Q: How can a small protein cover a greasy stretch of sheet while also satisfying its backbone hydrogen bonds and the charges around it? That is the problem this site on erythromycin esterase poses for a 68-residue minibinder.

The target sequence is: MGDARATDMGQRRGEVNIGQLMREEYGRGKVFNIGFTTHTGTVAAADDWDTPVQLKDVRKSMPGSWEHLFHKAAMPEFALDLRSGSQDLRAALEGPLLERAIGVIYRPRTERQSHYFYASLSNQFDAVIHLDETSALTPLEKAETYPFAV

The starting binder is: MLELILRTKSRSEMLKEILKKAKEILEEPEAIITVYYEDEDGNEKTVKGYYEYPGGNPNFVLTFVEES

The two are predicted to dock like this:
Amino acid sequence: MGDARATDMGQRRGEVNIGQLMREEYGRGKVFNIGFTTHTGTVAAADDWDTPVQLKDVRKSMPGSWEHLFHKAAMPEFALDLRSGSQDLRAALEGPLLERAIGVIYRPRTERQSHYFYASLSNQFDAVIHLDETSALTPLEKAETYPFAV
Amino acid sequence: MLELILRTKSRSEMLKEILKKAKEILEEPEAIITVYYEDEDGNEKTVKGYYEYPGGNPNFVLTFVEES
């Protein structure tokens, strides 16, 4: 999630992620955080902490989210450079709008409550890559060997 | 594991190369990305890429740290 301090989820839960740790360790001038967004596709995720990982359909992103805004650009993929880009671009992505986070757990039935939070993309990331549709093509036997995080 | 070594002209070219490889990176459970570029003064910079979630997660973050 880039710098979690730019999100209400990171501030509220006190969560620390690699983007925040690297900015604290090296300073913002030496760190370049790239966030990835998607509108729809598939993900390898579990229903709950003690349940098997399965391939799940990612619901189309909801109106009022960054993902849905990017989807309306009608491009299958693109990148936005927020560090070297124009001030107009950074202002446009200051928001806040809703951002979707899917990790170890994906609960589509409660997606709004479980996976969306307000975020300022221009404060959170130095760049954003949008992939309008993504696929979880990693073999399932390997999904159990990598670390899980919320 | 995916190992990528990229040689680019700038940080903005780095972003373009990452975009081209984004789906490949997403598909791998682990990726190691090393980027070399030359700044405006002619100094070679090395950037190491780290990600927060293993591959298959569509909402992942790559964090690059400039080491020299």
């Amino acid at each position: 999630m880039g710098d979690a301090r730019a999100t209400d989820m990171g501030q509220r839960r006190g969560e620390v992620n690699i983007g925040q740790l690297m900015r604290e360790e090296y300073g913002r001038g030496k760190v370049f955080n790239i966030g990835f967004t998607t509108h729809t596709g598939t993900v390898a995720a579990a229903d709950d902490w003690d349940t098997p990982v399965q391939l799940k359909d990612v619901r189309k992103s909801m109106p009022g989210s960054w993902e849905h805004l990017f989807h309306k650009a009608a491009m299958p993929e693109f990148a936005l450079d927020l560090r070297s880009g124009s001030q107009d671009l950074r202002a446009a992505l200051e928001g806040p709008l809703l951002e979707r986070a899917i990790g170890v757990i994906y609960r589509p039935r409660t997606e709004r409550q479980s996976h969306y939070f307000y975020a300022s993309l221009s404060n959170q990331f130095d760049a954003v890559i949008h992939l309008d549709e993504t696929s979880a093509l990693t073999p399932l036997e390997k999904a159990e060997t990598y670390p899980f995080a919320v | 594991m995916l190992e990528l070594i990229l040689r680019t002209k700038s940080r903005s070219e780095m972003l373009k190369e990452i975009l081209k490889k984004a789906k490949e990176i997403l598909e791998e459970p682990e990726a190691i990305i090393t980027v070399y570029y030359e700044d405006e003064d002619g100094n070679e910079k090395t950037v190491k890429g780290y990600y927060e979630y293993p591959g298959g997660n569509p909402n992942f973050v790559l964090t690059f740290v400039e080491e020299s």

A: All structures and outcomes here come from computer prediction, not measurement. The binder begins with its fourth strand paired to the target's backbone at Lys30, Phe32 and Ile34, while its first helix covers target Phe32, Ile129 and Leu131. Each design edits the best binder so far, the incumbent, and is compared with it.

Q: Could Y51F, E52K, N57V and F64D cost the binder some of its grip?

A: Yes, the predicted grip loosens greatly, and the start remains the incumbent. Binder Phe64 pairs with target Phe32 and rests on Ile34, whereas Asp64 pairs with target Lys30 in a shifted pose. Binder Val57 also loses asparagine's hydrogen bond to target Ile102. A charge at a greasy position is a plausible culprit, though it is not isolated.

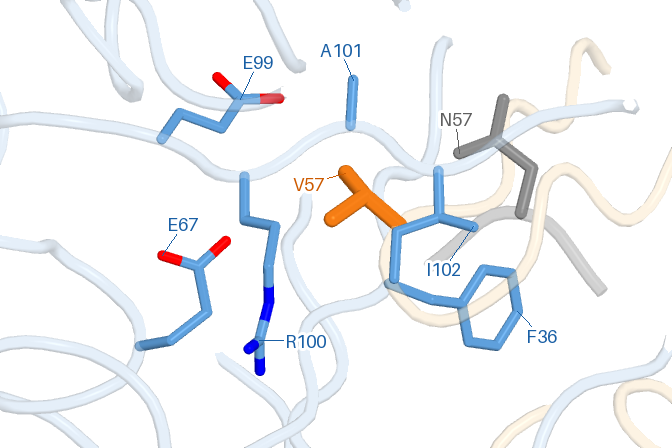
N57V near target Glu99, Arg100, Ala101 and Ile102, with the old binder laid onto the new pose, the old side chain gray, the new orange and target residues blue. Each close-up shows one of several predicted models, with close polar atoms joined by dashes; some don't hold up in repeat predictions, and the text doesn't count them.

Q: Can I order L15I, E27Q, F60P and E66D without worrying about losing binding?

A: Yes, binding is predicted to improve, and this becomes the incumbent. Binder Gln27 stays against target Leu137 and adds a hydrogen bond to the Ser135 backbone. Binder Ile15 trades target Ile34, Ala79 and Ile129 for Phe32, while binder Pro60 and Asp66 preserve the backbone pairing. The new bond may help, as may proline's stiffness, but no single edit can take the credit.

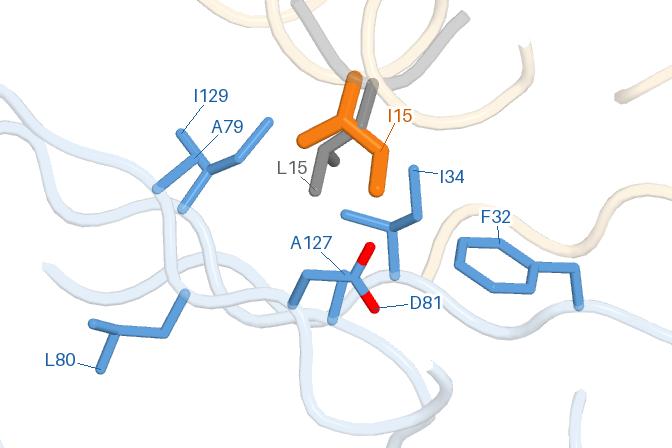
L15I among target Phe32, Ile34, Ala79, Asp81, Ala127 and Ile129.

Q: Suppose N57L and L62F were present. Would this become a poorer binder?

A: Yes, a far poorer one in the prediction, so both are dropped. Binder Phe62 keeps leucine's contacts with target Ile34 and Phe36, and binder position 57 only grazes the target either way. Binder Gly55 loses a backbone bond to target Ala44, but the contacts otherwise explain little.

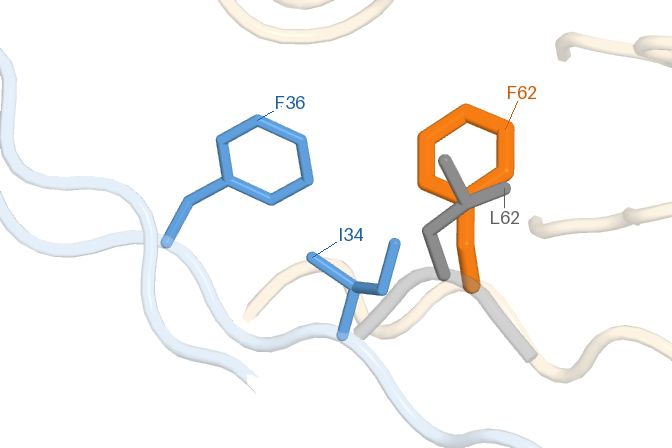
L62F beside target Ile34 and Phe36.

Q: Can the design with E44P and E52I out-bind the incumbent?

A: Yes, it is predicted to, and both edits carry forward. These positions in the binder's third strand have no lasting target contact before or after, so contacts do not explain the gain. An effect on the binder's own fold is possible, since isoleucine generally suits strands.

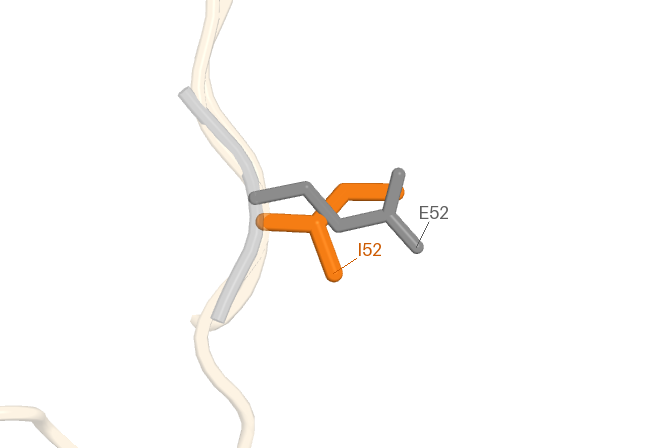
E52I, with no target residue near enough to draw.

Q: Do S12R, G49A and Y53W reduce binding to the target?

A: No, they increase predicted binding and join the incumbent. In the binder's helix, Ser12 hardly reaches target Asp81, but the longer, positive Arg12 forms a salt bridge with it. Binder Ala49 stays off the interface, and binder Trp53 just brushes target Gln11. The bridge is the likeliest explanation, though the edits arrive together.

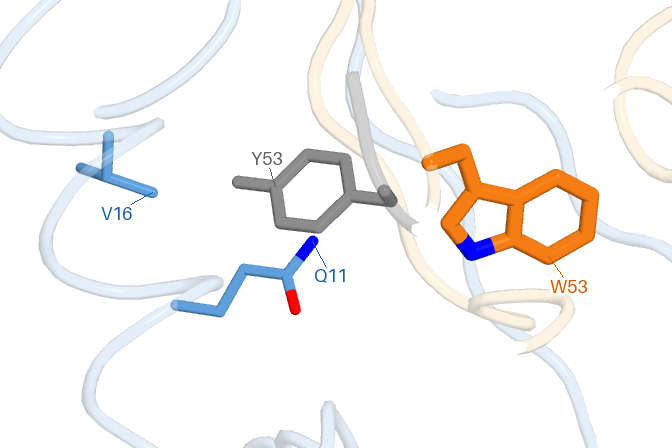
Y53W near target Gln11 and Val16.

Q: Do I15A, I52A, P60Y and V65A reduce the binder's affinity?

A: Yes, modelled affinity falls sharply, and the incumbent stays. Binder Ile15 sits against target Phe32, Asp81 and Ala127, and binder Val65 against target Tyr26; alanines there only skim the surface. Binder Tyr60 keeps proline's contacts, and position 52 has little to lose. Thinner hydrophobic packing probably accounts for the fall.

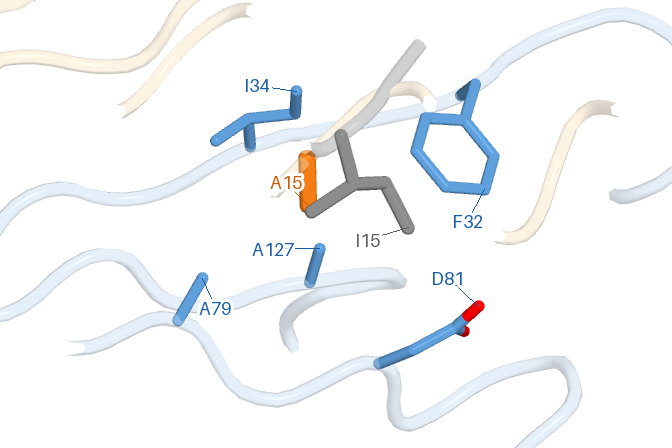
I15A among target Phe32, Ile34, Ala79, Asp81 and Ala127.

Q: Could R12L, Q27F and F64V weaken the binder's hold?

A: Yes, the predicted hold is far weaker, so none is kept. The model cannot place this binder reliably, leaving its new contacts unknown. Chemically, the edits remove the side chains that bond to target Asp81 and Ser135, along with the ring covering target Phe32 and Ile34.

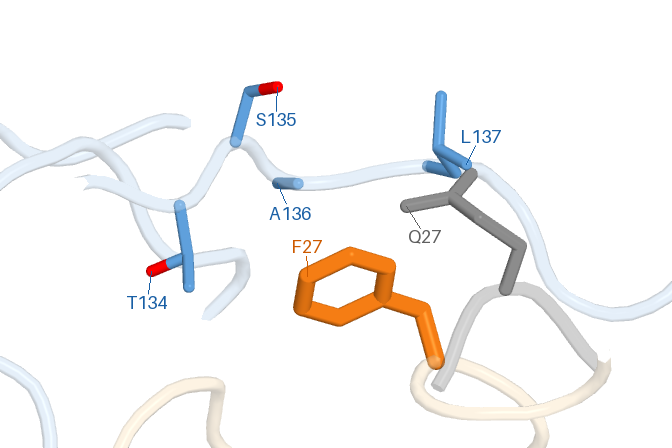
Q27F near target Thr134, Ser135, Ala136 and Leu137.

Q: Can I order L19T and F64S without risking binding?

A: No, binding is expected to drop steeply, and the incumbent stands. Binder Thr19 still reaches target Ile129 but loses leucine's contacts with Glu77 and Phe78. Binder Ser64 keeps the strand pairing and adds a hydrogen bond to the backbone of target Phe32, yet gives up the ring's packing. An extra polar bond seems a poor trade for that much greasy contact.

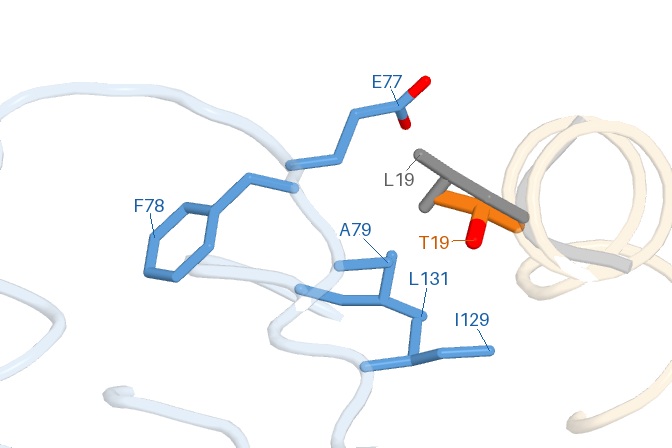
L19T near target Glu77, Phe78 and Ile129.

Q: Suppose the binder carried Y51M and P60Q. Would it bind more poorly?

A: No, it is predicted to be about as good, though it does not replace the incumbent. Binder Met51 loses tyrosine's hydrogen bonds to target Gln11 and Glu15. Binder Gln60 stops leaning on target Phe36 but retains the backbone bond. Those side-chain contacts appear dispensable, at least in this combination.

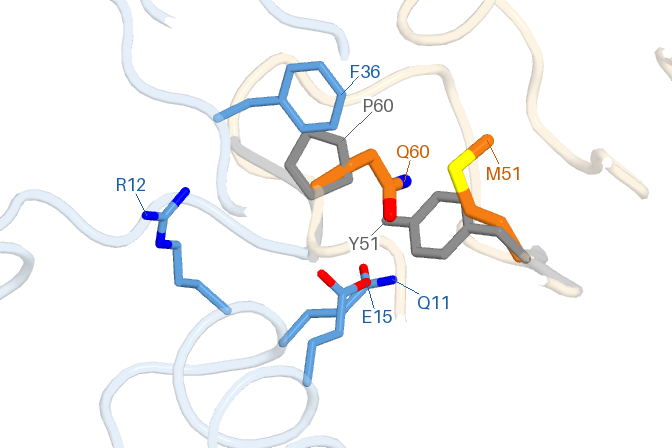
P60Q and Y51M with target Gln11, Arg12, Glu15 and Phe36.

Q: Can a design with K23H, Q27K, V61R and L62F out-bind the incumbent?

A: No, its predicted binding falls short, and it is set aside. Binder His23 gains a hydrogen bond to target Glu77, and binder Arg61 trades contact with target Glu15 for a salt bridge to Glu99. However, binder Lys27 lacks the bond to target Ser135, and binder Asn59 lets go of target Arg12. Binder Phe62 again preserves its contacts, leaving its role uncertain.

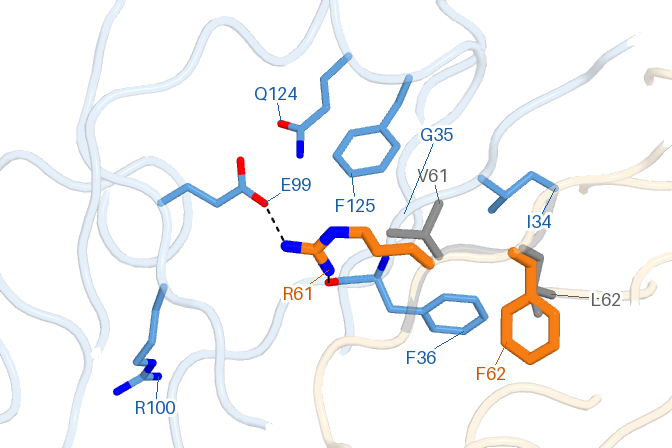
V61R and L62F with target Ile34, Phe36, Glu99 and Phe125.

Q: Do A22Q, K23E and G55S reduce binding?

A: Yes, computed binding drops greatly, and the incumbent is unchanged. No dependable pose emerges, so any reason is a guess. Glutamine may crowd the spot where binder Ala22 meets target Leu131, binder Glu23 may repel target Glu77, and the binder's loop may need glycine's flexibility.

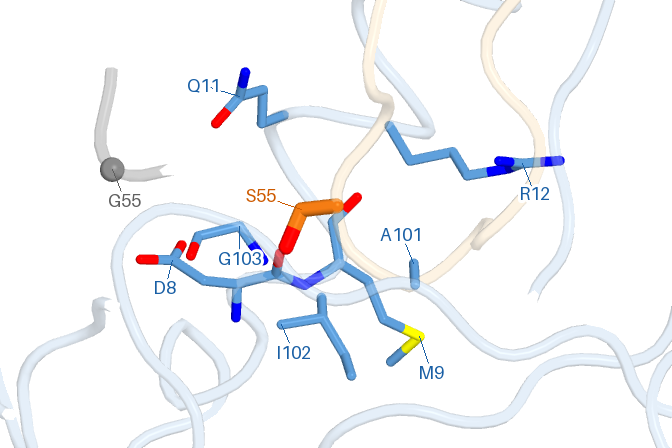
G55S laid onto the earlier design's pose, near target Gln11, Arg12 and Ile102.

Q: Do R12M, Y51F and V65Q lower affinity for the target?

A: Yes, predicted affinity is much lower, so they are discarded. The pose shifts, binder Met12 touches target Asp81 without a salt bridge, and binder Gln65 scarcely reaches target Tyr26. Binder Phe51 loses tyrosine's hydrogen bonds too, but the Y51M design tolerates that, which points toward positions 12 and 65.

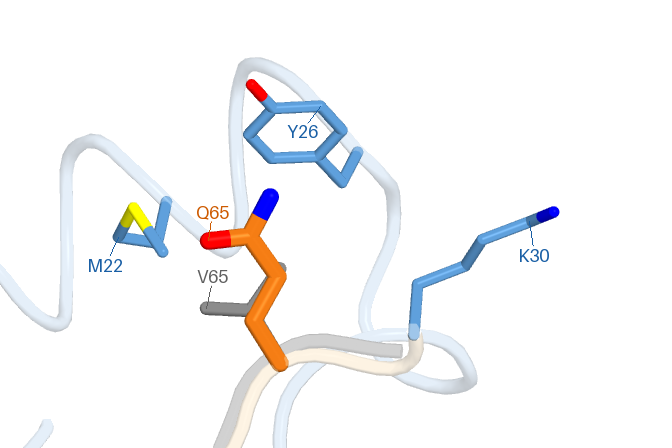
V65Q near target Met22, Tyr26 and Lys30.

Q: Could L26V, Q27V and P58V cost the binder some grip?

A: Yes, the modelled grip loosens severely, and the incumbent remains. There, binder Leu26 spans target Phe36, Leu131 and Thr134, and binder Pro58 nestles against target Val43 and Ile102. The new pose is too uncertain to read, but valine's short reach and modest liking for helices may hurt at 26 and 27.

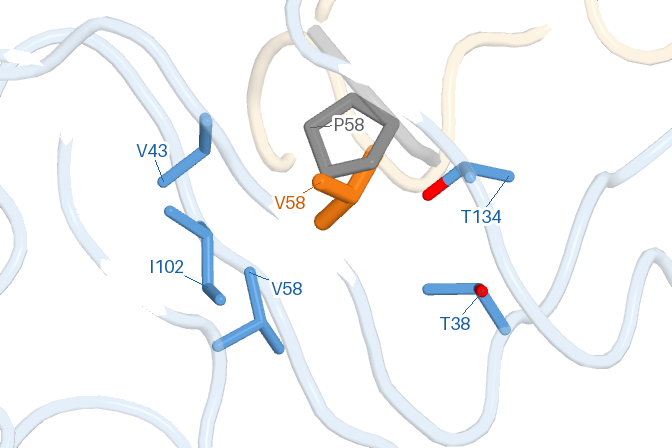
P58V near target Thr38, Val43 and Ile102.

Q: Can I order T63V and F64I without fear of losing binding?

A: No, a large loss is predicted, and neither is kept. Binder Val63 resembles threonine in shape but lacks the hydroxyl that bonds to target Asn33. Binder Ile64 retains the backbone pairing and touches target Ile34, but no longer covers Phe32. Being hydrophobic and suited to a strand is apparently not enough for this pair.

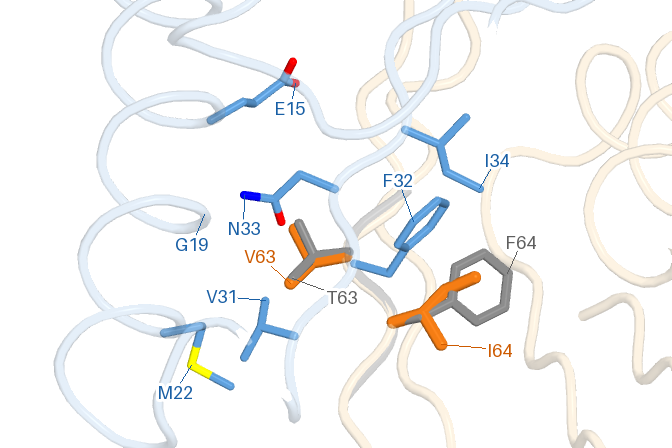
T63V and F64I with target Met22, Phe32, Asn33 and Ile34.

Q: Suppose R11K, I15G and L19P were present. Would the binder be poorer?

A: Yes, far poorer by prediction, and the incumbent stays. The original side chains line the helix face over target Phe32, Ala127 and Ile129. No trustworthy pose shows the replacements, but glycine and proline both tend to disrupt helices, and both offer less greasy surface.

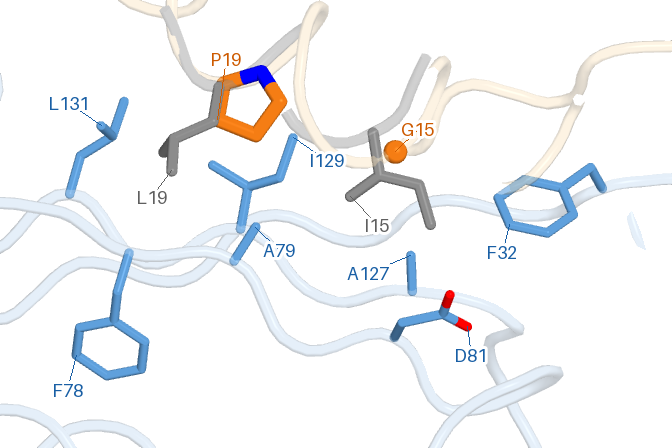
L19P and I15G with target Phe32, Phe78, Ala127 and Ile129.

Q: Can the I15Y and N57V design bind more tightly than the incumbent?

A: No, it falls short in the prediction and is dropped. Binder Tyr15 meets target Ile34 instead of Phe32, and binder Met14 also leaves that ring. Binder Val57 makes fuller contact with target Gln11 and Ile102 than asparagine does. Tyrosine's bulk may unsettle the helix, though either edit could be responsible.

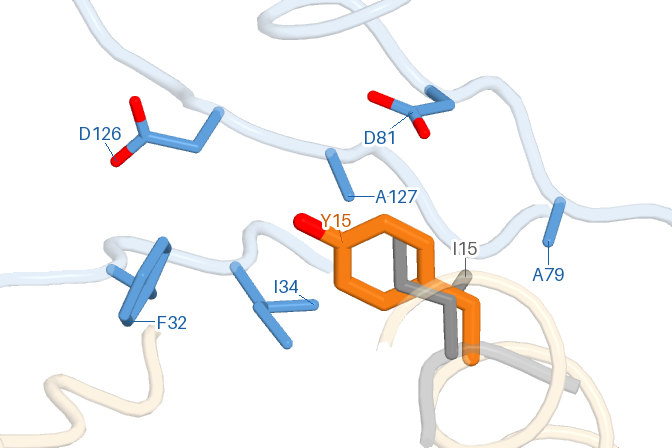
I15Y among target Phe32, Ile34, Asp81 and Ala127.

Q: Do R11M, A22E and Q27M reduce binding to the target?

A: Yes, predicted binding falls a long way, so none carries forward. Binder Met11 still touches target Phe32 and removes a positive charge near target Arg83. But binder Glu22 brings a negative charge close to target Glu77, and binder Met27 loses the bond to target Ser135. These costs plausibly outweigh any relief.

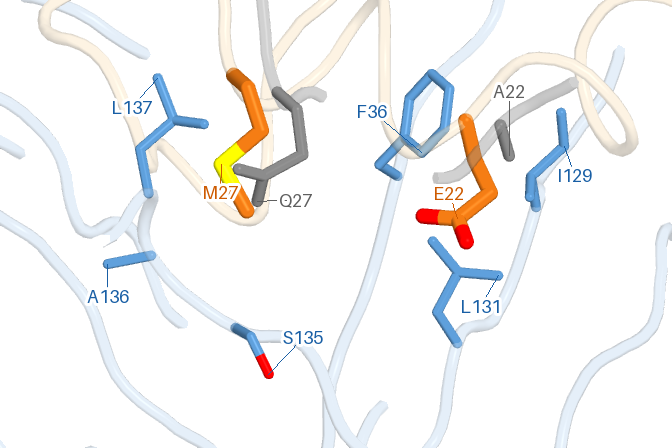
Q27M and A22E with target Leu131, Ser135, Ala136 and Leu137.

Q: Do I18F, K23H, V61L and L62Y reduce the binder's affinity?

A: Yes, computed affinity is far lower, and the incumbent holds. Binder Ile18 and Leu62 normally lie against target Ile129 and Phe36, respectively. Larger rings may overfill that space, but without a reliable pose this remains conjecture.

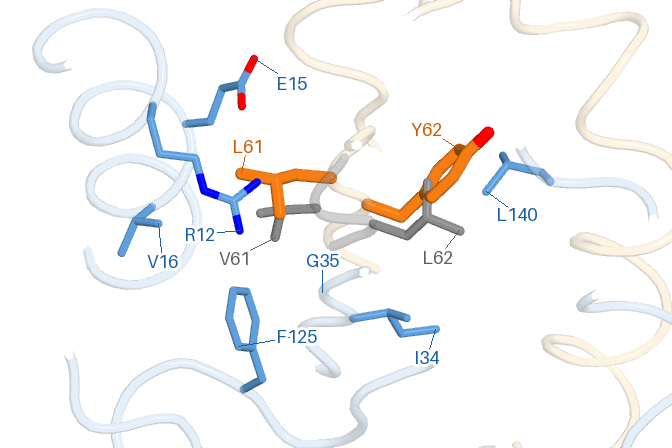
V61L and L62Y with target Glu15, Ile34 and Phe125.

Q: Could K23I, Y51H, G56F and D66T loosen the binder's grip?

A: Yes, the predicted grip is much looser, and these edits are left out. The model settles on no clear placement, so contacts cannot explain it. Binder Gly56 lies close to target Val43 and Leu137 in the incumbent, and a phenyl ring might not fit that loop.

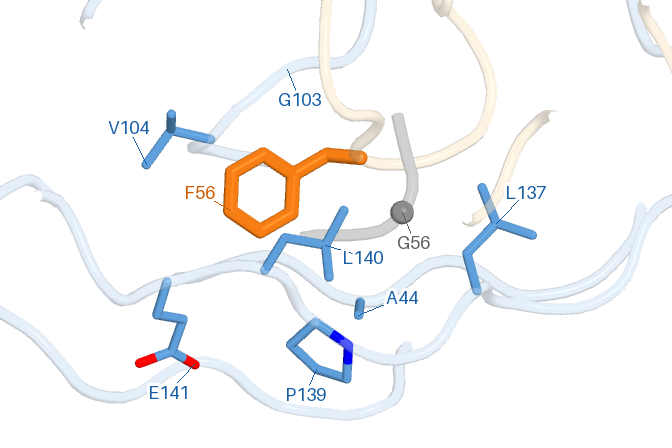
G56F near target Ala44, Gly103, Val104 and Leu137.

Q: Which design comes out best overall?

A: The one combining S12R, L15I, E27Q, E44P, G49A, E52I, Y53W, F60P and E66D. It is predicted to bind far better than the start, with a confidently modelled interface.

Its sequence is: MLELILRTKSRREMIKEILKKAKEILQEPEAIITVYYEDEDGNPKTVKAYYIWPGGNPNPVLTFVDES

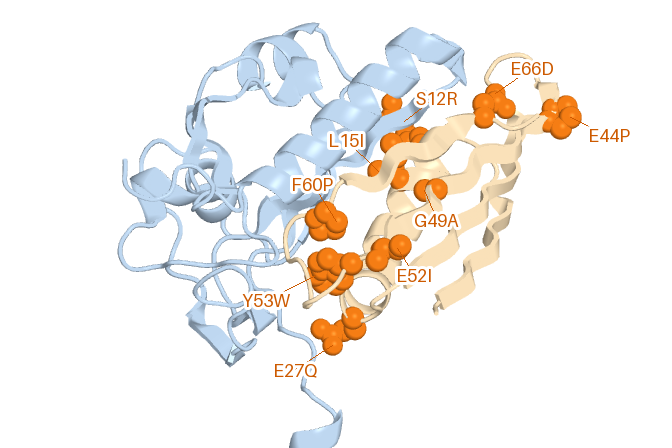
The whole final complex, with the target pale blue, the binder pale orange and side chains that differ from the start as orange spheres.

Q: What does this target want from a binder?

A: The predictions favor a paired strand beside a closely fitted helix, although grouped edits make each position's role an inference. On the binder's strand, they favor Leu62 against target Phe36, a hydroxyl at 63 for target Asn33, an aromatic ring at 64 over target Phe32 and Ile34, and a hydrophobic side chain at 65 for target Tyr26.

On the binder's helix, they favor medium aliphatic side chains at 15, 18, 19 and 26, with a small one at 22. Polar contacts flank that face: binder Arg12 with target Asp81, and binder Gln27 with the backbone of target Ser135. Binder positions 51 and 60 appear more forgiving.

The predictions disfavor designs that shrink the greasy contacts or make them polar, put rings at binder positions 15, 18 or 62, add acids near target Glu77, or replace the binder's loop glycines at 55 and 56.